Designing a minibinder against a pathogenicity island protein

The binder covers a surface formed by neighbouring helices of a pathogenicity island protein and the loop between them. Tyrosines and aliphatic side chains line this surface, interspersed with small and charged residues.

The target sequence, which may be one domain of the protein, is: MQQEQDQSLKLVKLQLKYHNLSGQIEAYDKSLKEIRYTRDLYNKYLSMNNEDAFAGLEMVEDEITDKLRSAIKEFQKVVKALDKLNGVESDNKVTDLTEWRKVNQ

The starting design, a helical minibinder of 74 residues, is: MSEEELVEELKRMVEEAIEEARREIRSGSFTIGSLLSFLSVFHRVFEIARERGVLDAVADALRSFQDVFPEIRR

The predicted pose of the binder on its target:
């Protein structure tokens, strides 16, 4: 009884973490796409050569990239934990956004 | 809306976005959501200006968005 309740609660917590990480990863991915589009517009249409502005944008892009990588690593841990609770050995190695999209389809 | 009125509205949208971003940066409340909102205004103004043929009229305002990026790292 208590062991079944403990495993059910653990499953619910992992499922919530899974969905939260999926949302974070999606938000970080969108942010990187918007940053890259902004840079493209400046380069192609606005004749911008401000090194300080690009350095600032690159620093923000790097911070988001680090957060994305960290979120993907946590996502891998959650997937492995979910597979273990469901009796499935997982060899799924989600190491970047492209692989993450395949898992979440 | 006349072309002149459109250009002035687009410039005001840019100025308001820059002012809001700076306010959030100074108060320490600038988040990923703030960045997305800021970039969304830039993209919307650019797209309207390009479609309506007024990009040259708002180009300096659009370039001024770049002044915010180094302020973010502070």
């Amino acid at each position: 009884m208590q062991q079944e309740q403990d495993q059910s609660l653990k499953l619910v917590k992992l499922q919530l973490k899974y969905h939260n990480l999926s949302g974070q990863i999606e938000a970080y991915d969108k942010s990187l796409k918007e940053i890259r589009y902004t840079r493209d517009l400046y380069n192609k249409y606005l004749s911008m050569n401000n090194e300080d502005a690009f350095a600032g944008l690159e620093m923000v892009e790097d911070e988001i990239t680090d957060k994305l990588r960290s979120a993907i690593k946590e996502f891998q841990k959650v997937v492995k934990a979910l597979d273990k609770l469901n009796g499935v050995e997982s060899d799924n190695k989600v190491t970047d956004l492209t692989e993450w999209r395949k898992v979440n389809q | 809306m006349s072309e002149e009125e459109l250009v002035e509205e687009l410039k005001r949208m840019v100025e308001e976005a820059i002012e809001e971003a700076r306010r959030e940066i100074r108060s320490g409340s600038f988040t990923i959501g703030s960045l997305l909102s800021f970039l969304s205004v830039f993209h919307r103004v650019f797209e309207i200006a390009r479609e309506r043929g007024v990009l040259d009229a708002v180009a300096d305002a659009l370039r001024s968005f770049q002044d915010v990026f180094p302020e973010i790292r502070r």

Every structure and binding outcome described here is computed rather than measured. Each variant is built on the best design so far, and the substituted residues always belong to the binder.

1. Consider phenylalanine in place of His43, tyrosine in place of Phe46 and leucine in place of Ile72. His43 hydrogen-bonds to target Glu34 and Thr38, Phe46 lies against target Leu41 and Tyr45, and Ile72 meets target Val60. Predicted binding worsens greatly, and the starting design stays. No reliable complex emerges, plausibly in part because phenylalanine cannot form histidine's hydrogen bonds.

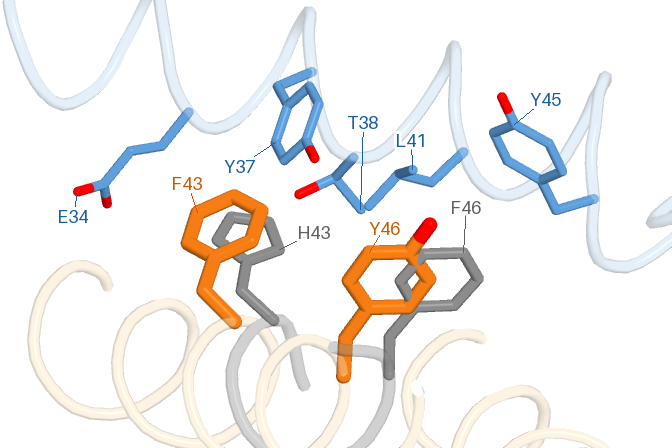
Phenylalanine in place of His43 and tyrosine in place of Phe46 near target Glu34, Thr38 and Tyr45, with old side chains gray, new ones orange and target residues blue. In every panel, a dashed line is a polar contact in that particular model; the discussion ignores those that don't recur across predictions.

2. This variant has valine in place of Phe46, isoleucine in place of Arg63 and glycine in place of Asp67. Phe46 touches target Leu41 and Tyr45, Arg63 hydrogen-bonds to the backbone of target Leu46, and Asp67 has no lasting partner. Computationally, it binds better than the starting design and is carried forward. Val46 keeps target Leu41, Ile63 grazes target Tyr42 and Ser47, and Gly67 stays unengaged. Binder His43 now reaches target Leu41, and binder Leu55 reaches target Tyr45, so smaller side chains may let their neighbours settle closer.

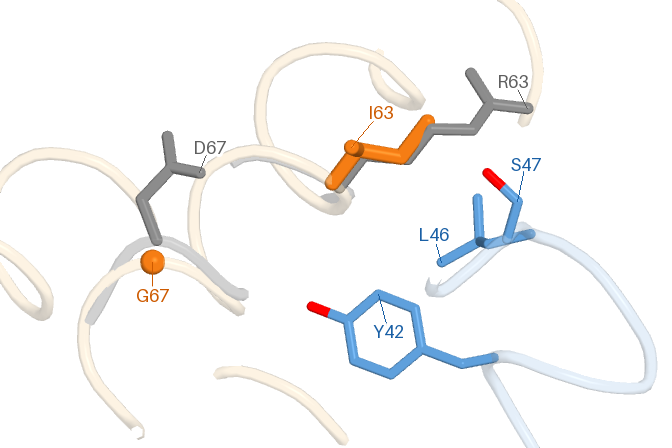
Isoleucine in place of Arg63 and glycine in place of Asp67, with target Tyr42, Leu46 and Ser47.

3. Next come phenylalanine in place of Leu62, which touches target Leu46, and leucine in place of Phe69, which covers target Gly56 and Leu57. Modelling suggests much poorer binding. Both new residues keep these partners, but binder Ile32 loses target Ser31 and Ile64, and binder Leu39 loses target Thr38. Redistributing bulk along the binder's third helix may disturb the seating of its second.

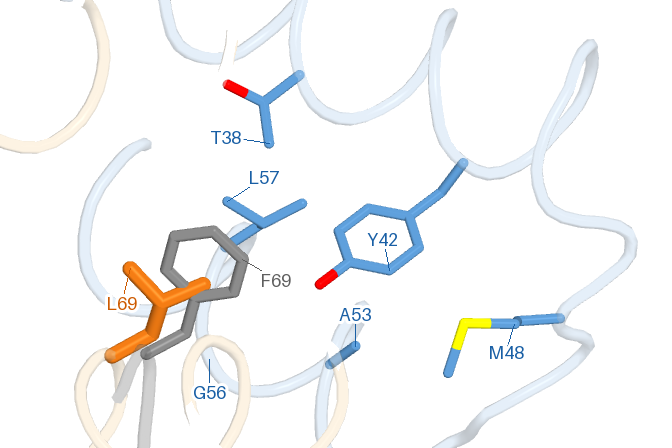
Leucine in place of Phe69, with target Tyr42, Gly56 and Leu57.

4. Here arginine stands in place of Glu15, which has no stable target contact, and glycine in place of Pro70, which rests on target Asp52 and Ala53. In prediction, this looks like a worse binder than the best design so far. Arg15 finds no partner, Gly70 only brushes the target, and binder Arg73 loses its salt bridge to target Glu63. In this setting, flexible glycine may loosen the binder's tail.

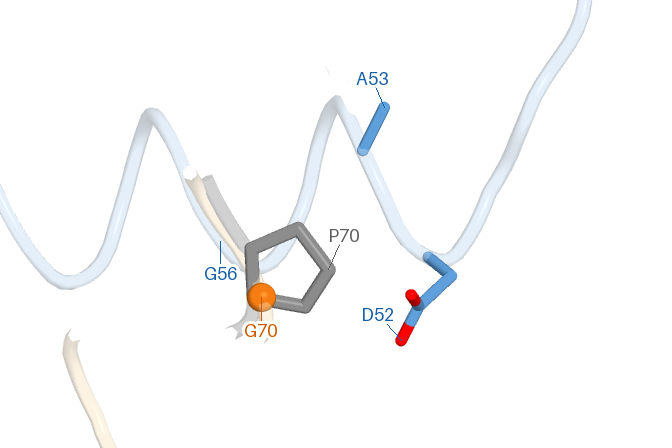
Glycine in place of Pro70, with target Asp52, Ala53 and Gly56.

5. The substitutions are glutamine in place of His43, serine in place of Leu55 and lysine in place of Leu62. The histidine bonds to target Glu34 and Thr38, while the leucines touch target Tyr45 and Leu46, respectively. If these are applied, binding is expected to fall steeply. The binder cannot be placed with confidence. Losing the histidine ring and bringing a charge to a hydrophobic contact are both plausible causes.

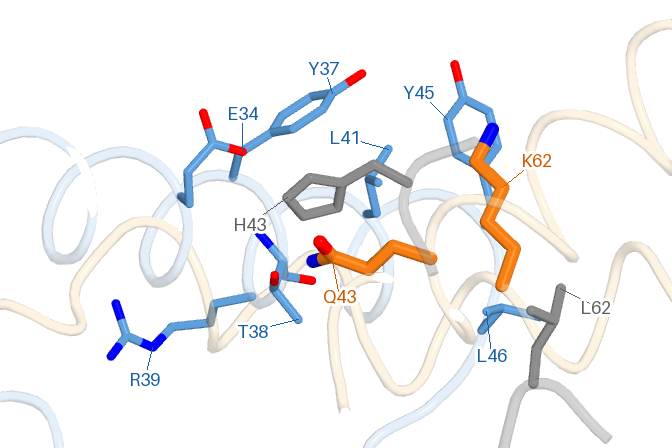
Glutamine in place of His43 and lysine in place of Leu62, overlaid on the earlier pose, with target Glu34, Thr38 and Leu46.

6. This variant combines histidine in place of Leu36, valine in place of Ala59, phenylalanine in place of Leu62 and tyrosine in place of Phe69. Leu36 lies along target Lys30, Ser31 and Glu34, Ala59 grazes target Leu46, Leu62 presses against it, and Phe69 covers target Gly56 and Leu57. The computed result is a large loss in binding. His36 hydrogen-bonds to target Glu34 but gives up its other partners, Val59 brushes target Met48, and Phe62 loses a backbone hydrogen bond to target Tyr42. These losses may outweigh Tyr69's added contact with target Tyr42 and Ala53.

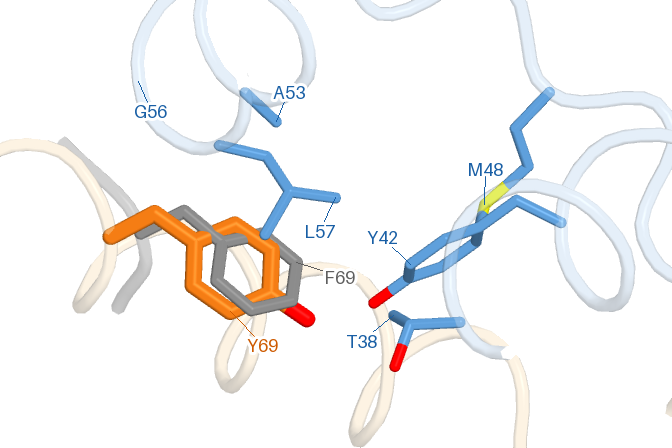
Tyrosine in place of Phe69, with target Tyr42, Ala53, Gly56 and Leu57.

7. Consider valine in place of both Leu39 and Phe42, leucine in place of Val46 and alanine in place of Leu55. The original residues follow the target from Glu34 to Leu46, with binder Phe42 nestled among target Thr38, Leu41, Tyr42 and Leu46. Predicted binding drops sharply, and no dependable arrangement appears. The new valines are probably too short to fill this space, and their branching is less suited to a helix.

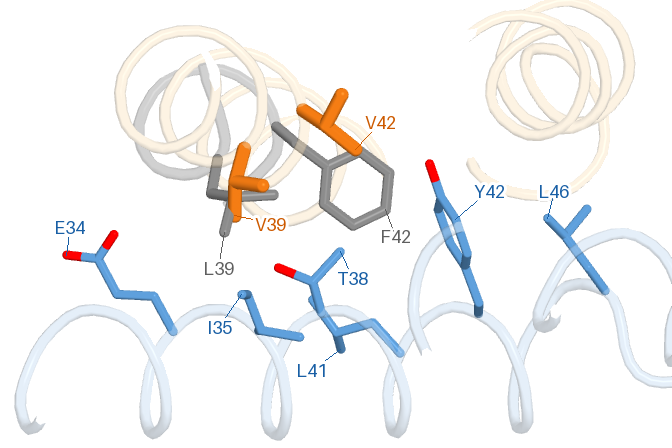
Valine in place of both Phe42 and Leu39, with target Ile35, Thr38, Leu41 and Tyr42.

8. Here the binder takes isoleucine in place of Leu35, glutamine in place of Leu62 and leucine in place of Ile72. Leu35 skims target Ile35, Val60 and Ile64, Leu62 meets target Leu46, and Ile72 meets target Val60. Computationally, it binds far less favorably than the best design so far. Its position is uncertain, but polar glutamine may be a poor partner for the target's leucine, and the other swaps alter shape even while preserving size.

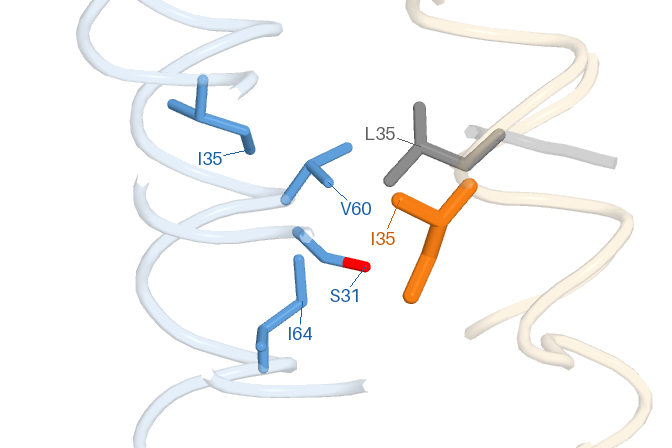
Isoleucine in place of Leu35, with target Ser31, Ile35, Val60 and Ile64.

9. Next are tryptophan in place of Ile32, glutamine in place of Phe65 and valine in place of Ile72. Ile32 sits among target Tyr28, Ser31 and Ile64, Phe65 grazes target Tyr42, and Ile72 touches target Val60. Modelling suggests much weaker binding and yields no trustworthy complex. Tryptophan may be too bulky for its site, while the other substitutions remove hydrophobic surface.

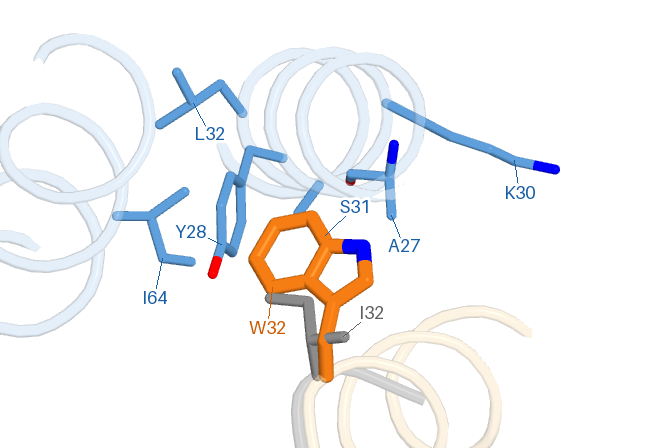
Tryptophan in place of Ile32, overlaid on the earlier pose, with target Tyr28, Ser31 and Ile64.

10. This variant has lysine in place of Leu39, tyrosine in place of His43 and valine in place of Leu55. Leu39 and His43 both engage target Glu34 and Thr38, and Leu55 touches target Tyr45. In prediction, it looks like a far worse binder. Lys39 forms a salt bridge to target Glu34 and Val55 meets target Leu46, but Tyr43 lacks the histidine's hydrogen bonds. The binder shifts, pulling its Ile32 from its partners and bringing its first helix into contact. New charge pairing apparently cannot replace the original fit.

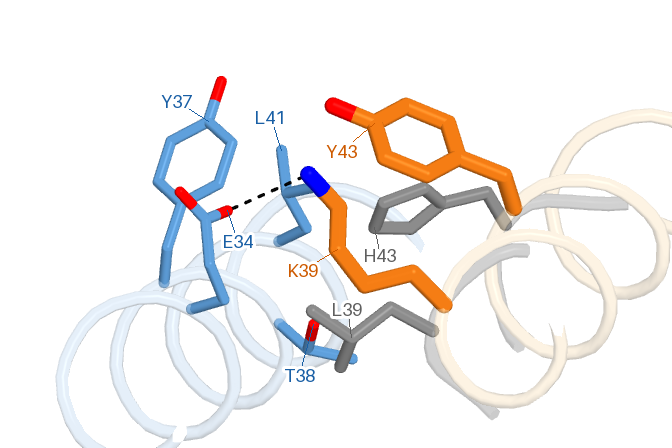
Tyrosine in place of His43 and lysine in place of Leu39, with the old binder overlaid on the new pose beside target Glu34, Tyr37, Thr38 and Leu41.

11. The substitutions are tyrosine in place of Leu36, proline in place of Phe42, alanine in place of Leu62 and histidine in place of Ile63. Leu36 lies by target Ser31, Phe42 and Leu62 share target Leu46, and Ile63 brushes target Tyr42 and Ser47. If these are applied, binding is expected to fall greatly. The binder sits differently, with Pro42 on target Thr38, Tyr36 and Ala62 making only glancing contact, and His63 disengaged. Proline probably distorts the second helix as well as removing a large aromatic surface.

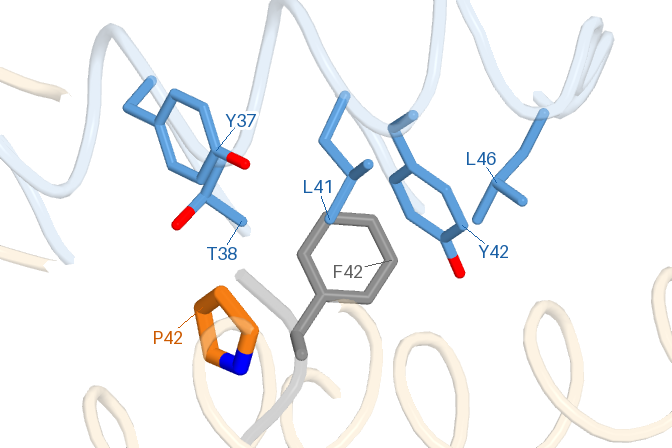
Proline in place of Phe42, with target Thr38, Leu41, Tyr42 and Leu46.

12. Now take valine in place of Arg50, which hydrogen-bonds to target Tyr45, and glycine in place of Pro70, which rests on target Asp52 and Ala53. The computed result is a loss in binding. Val50 still touches the tyrosine but cannot bond to it, Gly70 has no steady partner, and binder Arg73 again loses target Glu63. Giving up these contacts without replacement may explain the decline.

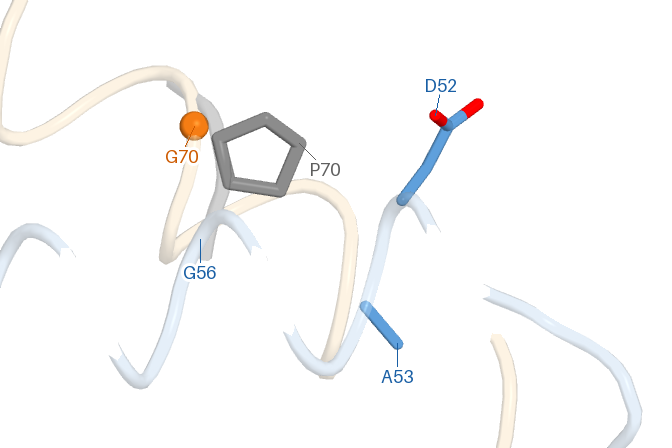
Glycine in place of Pro70, shown with target Asp52, Ala53 and Gly56.

13. Consider glutamate in place of Ala59 and methionine in place of Gln66. Ala59 grazes target Leu46, while Gln66 touches target Tyr42, Met48 and Ala53 and hydrogen-bonds to the backbone of target Ser47. Predicted binding improves, and both substitutions are carried forward. Glu59 lies against target Leu46, and Met66 against target Tyr42 and Ala53. Better nonpolar packing may outweigh the hydrogen bonds lost at binder positions 62 and 66. Binder Pro70 also moves from target Asp52 to Gly56.

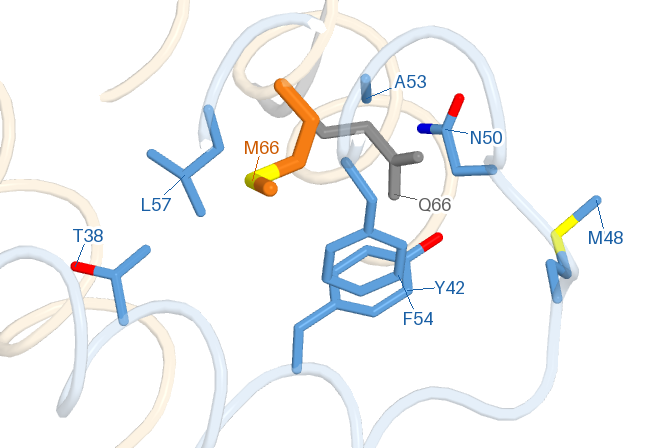
Methionine in place of Gln66, with target Tyr42, Met48, Ala53 and Phe54.

14. This variant carries leucine in place of both Ile32 and Ile72, and valine in place of both Arg50 and Phe69. Ile32 touches target Ala27, Tyr28 and Ile64, Ile72 meets target Val60, Arg50 meets target Tyr45, and Phe69 covers target Gly56 and Leu57. Computationally, it binds less well than the best design so far. Leu32 trades target Ile64 for Ser31, and the others keep their partners. The contacts explain little, although valine may cover the target less fully than the phenylalanine ring.

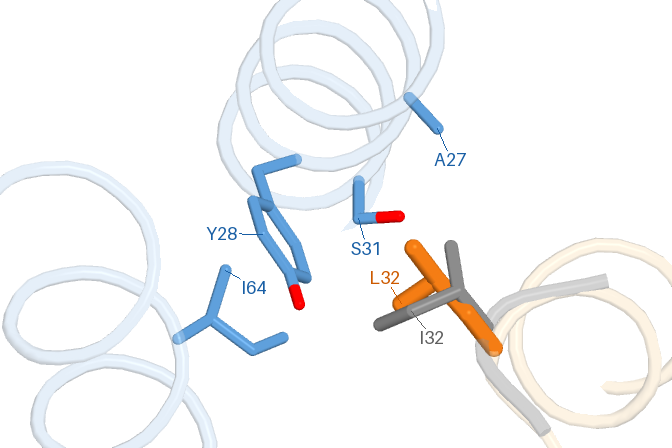
Leucine in place of Ile32, with target Ala27, Tyr28, Ser31 and Ile64.

15. Leucine in place of Ile32 now accompanies glutamate in place of Ile48. Ile32 touches target Ala27, Tyr28 and Ile64, whereas Ile48 has no regular partner. Modelling suggests essentially unchanged binding, and neither substitution is kept. Leu32 retains those contacts and adds target Ser31, while Glu48 stays off the interface. The site around binder position 32 seems to accept either aliphatic shape.

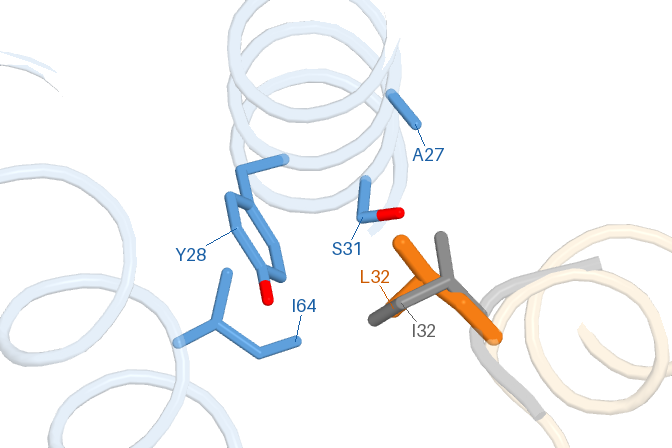
Leucine in place of Ile32, shown among target Ala27, Tyr28, Ser31 and Ile64.

16. Next come tyrosine in place of Leu35, isoleucine in place of Leu36, valine in place of Leu39 and arginine in place of Ile72. Leu35 skims both target helices, Leu36 and Leu39 span target Lys30 to Thr38, and Ile72 meets target Val60. In prediction, this looks like a much worse binder, with no well-defined placement. Bulkier, more polar residues near target Val60 and reshaped packing along the binder's second helix could both contribute.

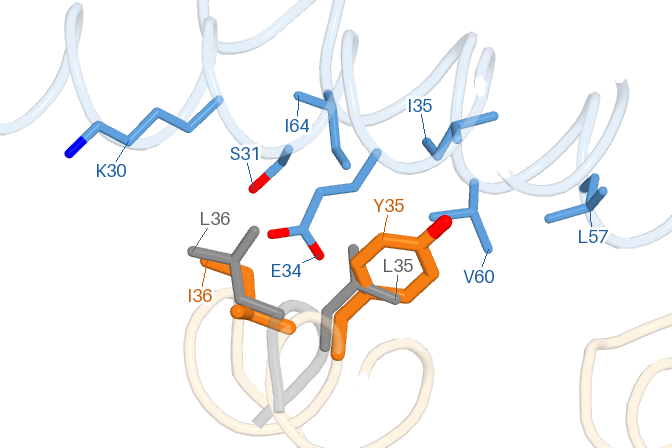
Tyrosine in place of Leu35 and isoleucine in place of Leu36, with target Ser31, Glu34, Ile35 and Val60.

17. Take glutamine in place of Leu55, which touches target Tyr45, and lysine in place of Glu59, which touches target Leu46. If these are applied, binding is expected to stay about level, and the best design so far stands. Gln55 only brushes the tyrosine, while Lys59 keeps the leucine contact and hydrogen-bonds to its backbone. The effects may cancel, or both positions may simply be tolerant.

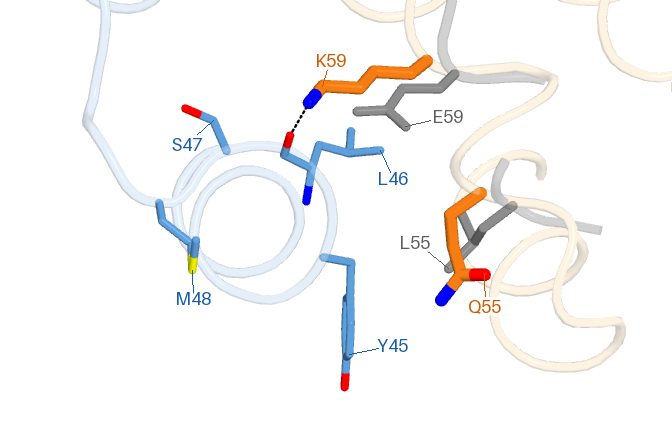
Lysine in place of Glu59 and glutamine in place of Leu55, with target Tyr45 and Leu46.

18. This variant has valine in place of Arg50, isoleucine in place of Val54, serine in place of Ala57 and glycine in place of Pro70. Arg50 touches target Tyr45, Pro70 touches target Gly56, and the others have no steady partners. The computed result is a gain in binding, and all four are kept. Val50 holds the tyrosine, Gly70 grazes target Asp52 and Ala53, and Ile54 and Ser57 remain unengaged. Binder Leu55, Met66 and Phe69 gain target Leu46, Thr38 and Ala53, respectively. Why the contrast with variant 12? Arg50 has already lost its hydrogen bond and Pro70 its earlier partners, so replacing them may now cost less. Ile54 and Ser57 may also help indirectly.

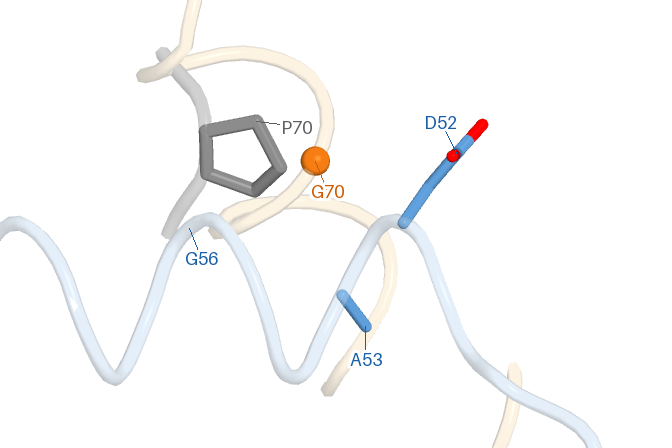
Glycine in place of Pro70, beside target Asp52, Ala53 and Gly56.

The best design overall is variant 18, which includes the substitutions of variants 2 and 13 and is predicted to bind far better than the starting design. Its sequence is: MSEEELVEELKRMVEEAIEEARREIRSGSFTIGSLLSFLSVFHRVVEIAVERGILDSVEDALISFMGVFGEIRR

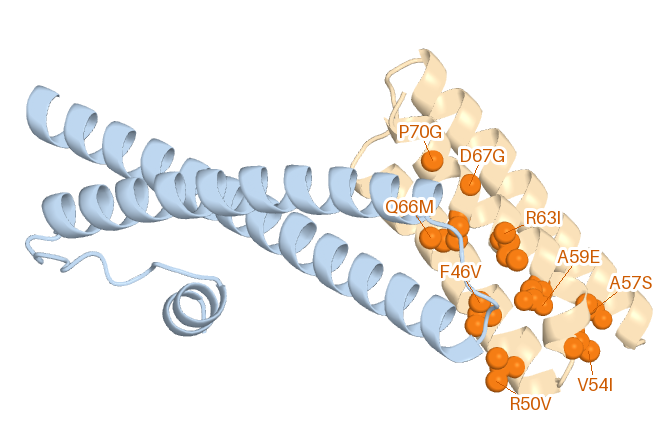
The whole final complex, with the target pale blue, the binder pale orange and side chains that differ from the start as orange spheres.

Against this target, the predictions favor a largely hydrophobic face with a well-placed polar anchor. Because substitutions always come in groups, each position's role is an inference. On the binder's second helix, His43 supplies the anchor by hydrogen-bonding to target Glu34 and Thr38, and Glu47 bonds to target Tyr37. Around them, the predictions favor leucines at 36 and 39, phenylalanine at 42, and isoleucine or leucine at 32. Compact valines at 46 and 50 can suffice against target Leu41 and Tyr45.

On the binder's third helix, they favor Leu62 against target Leu46, methionine at 66 beside target Tyr42, Phe69 over target Gly56 and Leu57, and Ile72 against target Val60. Binder positions 55 and 59 appear more forgiving, while the value of changing 50 and 70 depends on the surrounding sequence.

The predictions argue against replacing binder His43, shrinking Phe42 or putting proline there, and introducing charge at binder positions 39, 62 or 72. Even conservative changes deserve caution at binder Leu62, Phe69 and Ile72, since every variant that alters one of them is predicted to bind worse.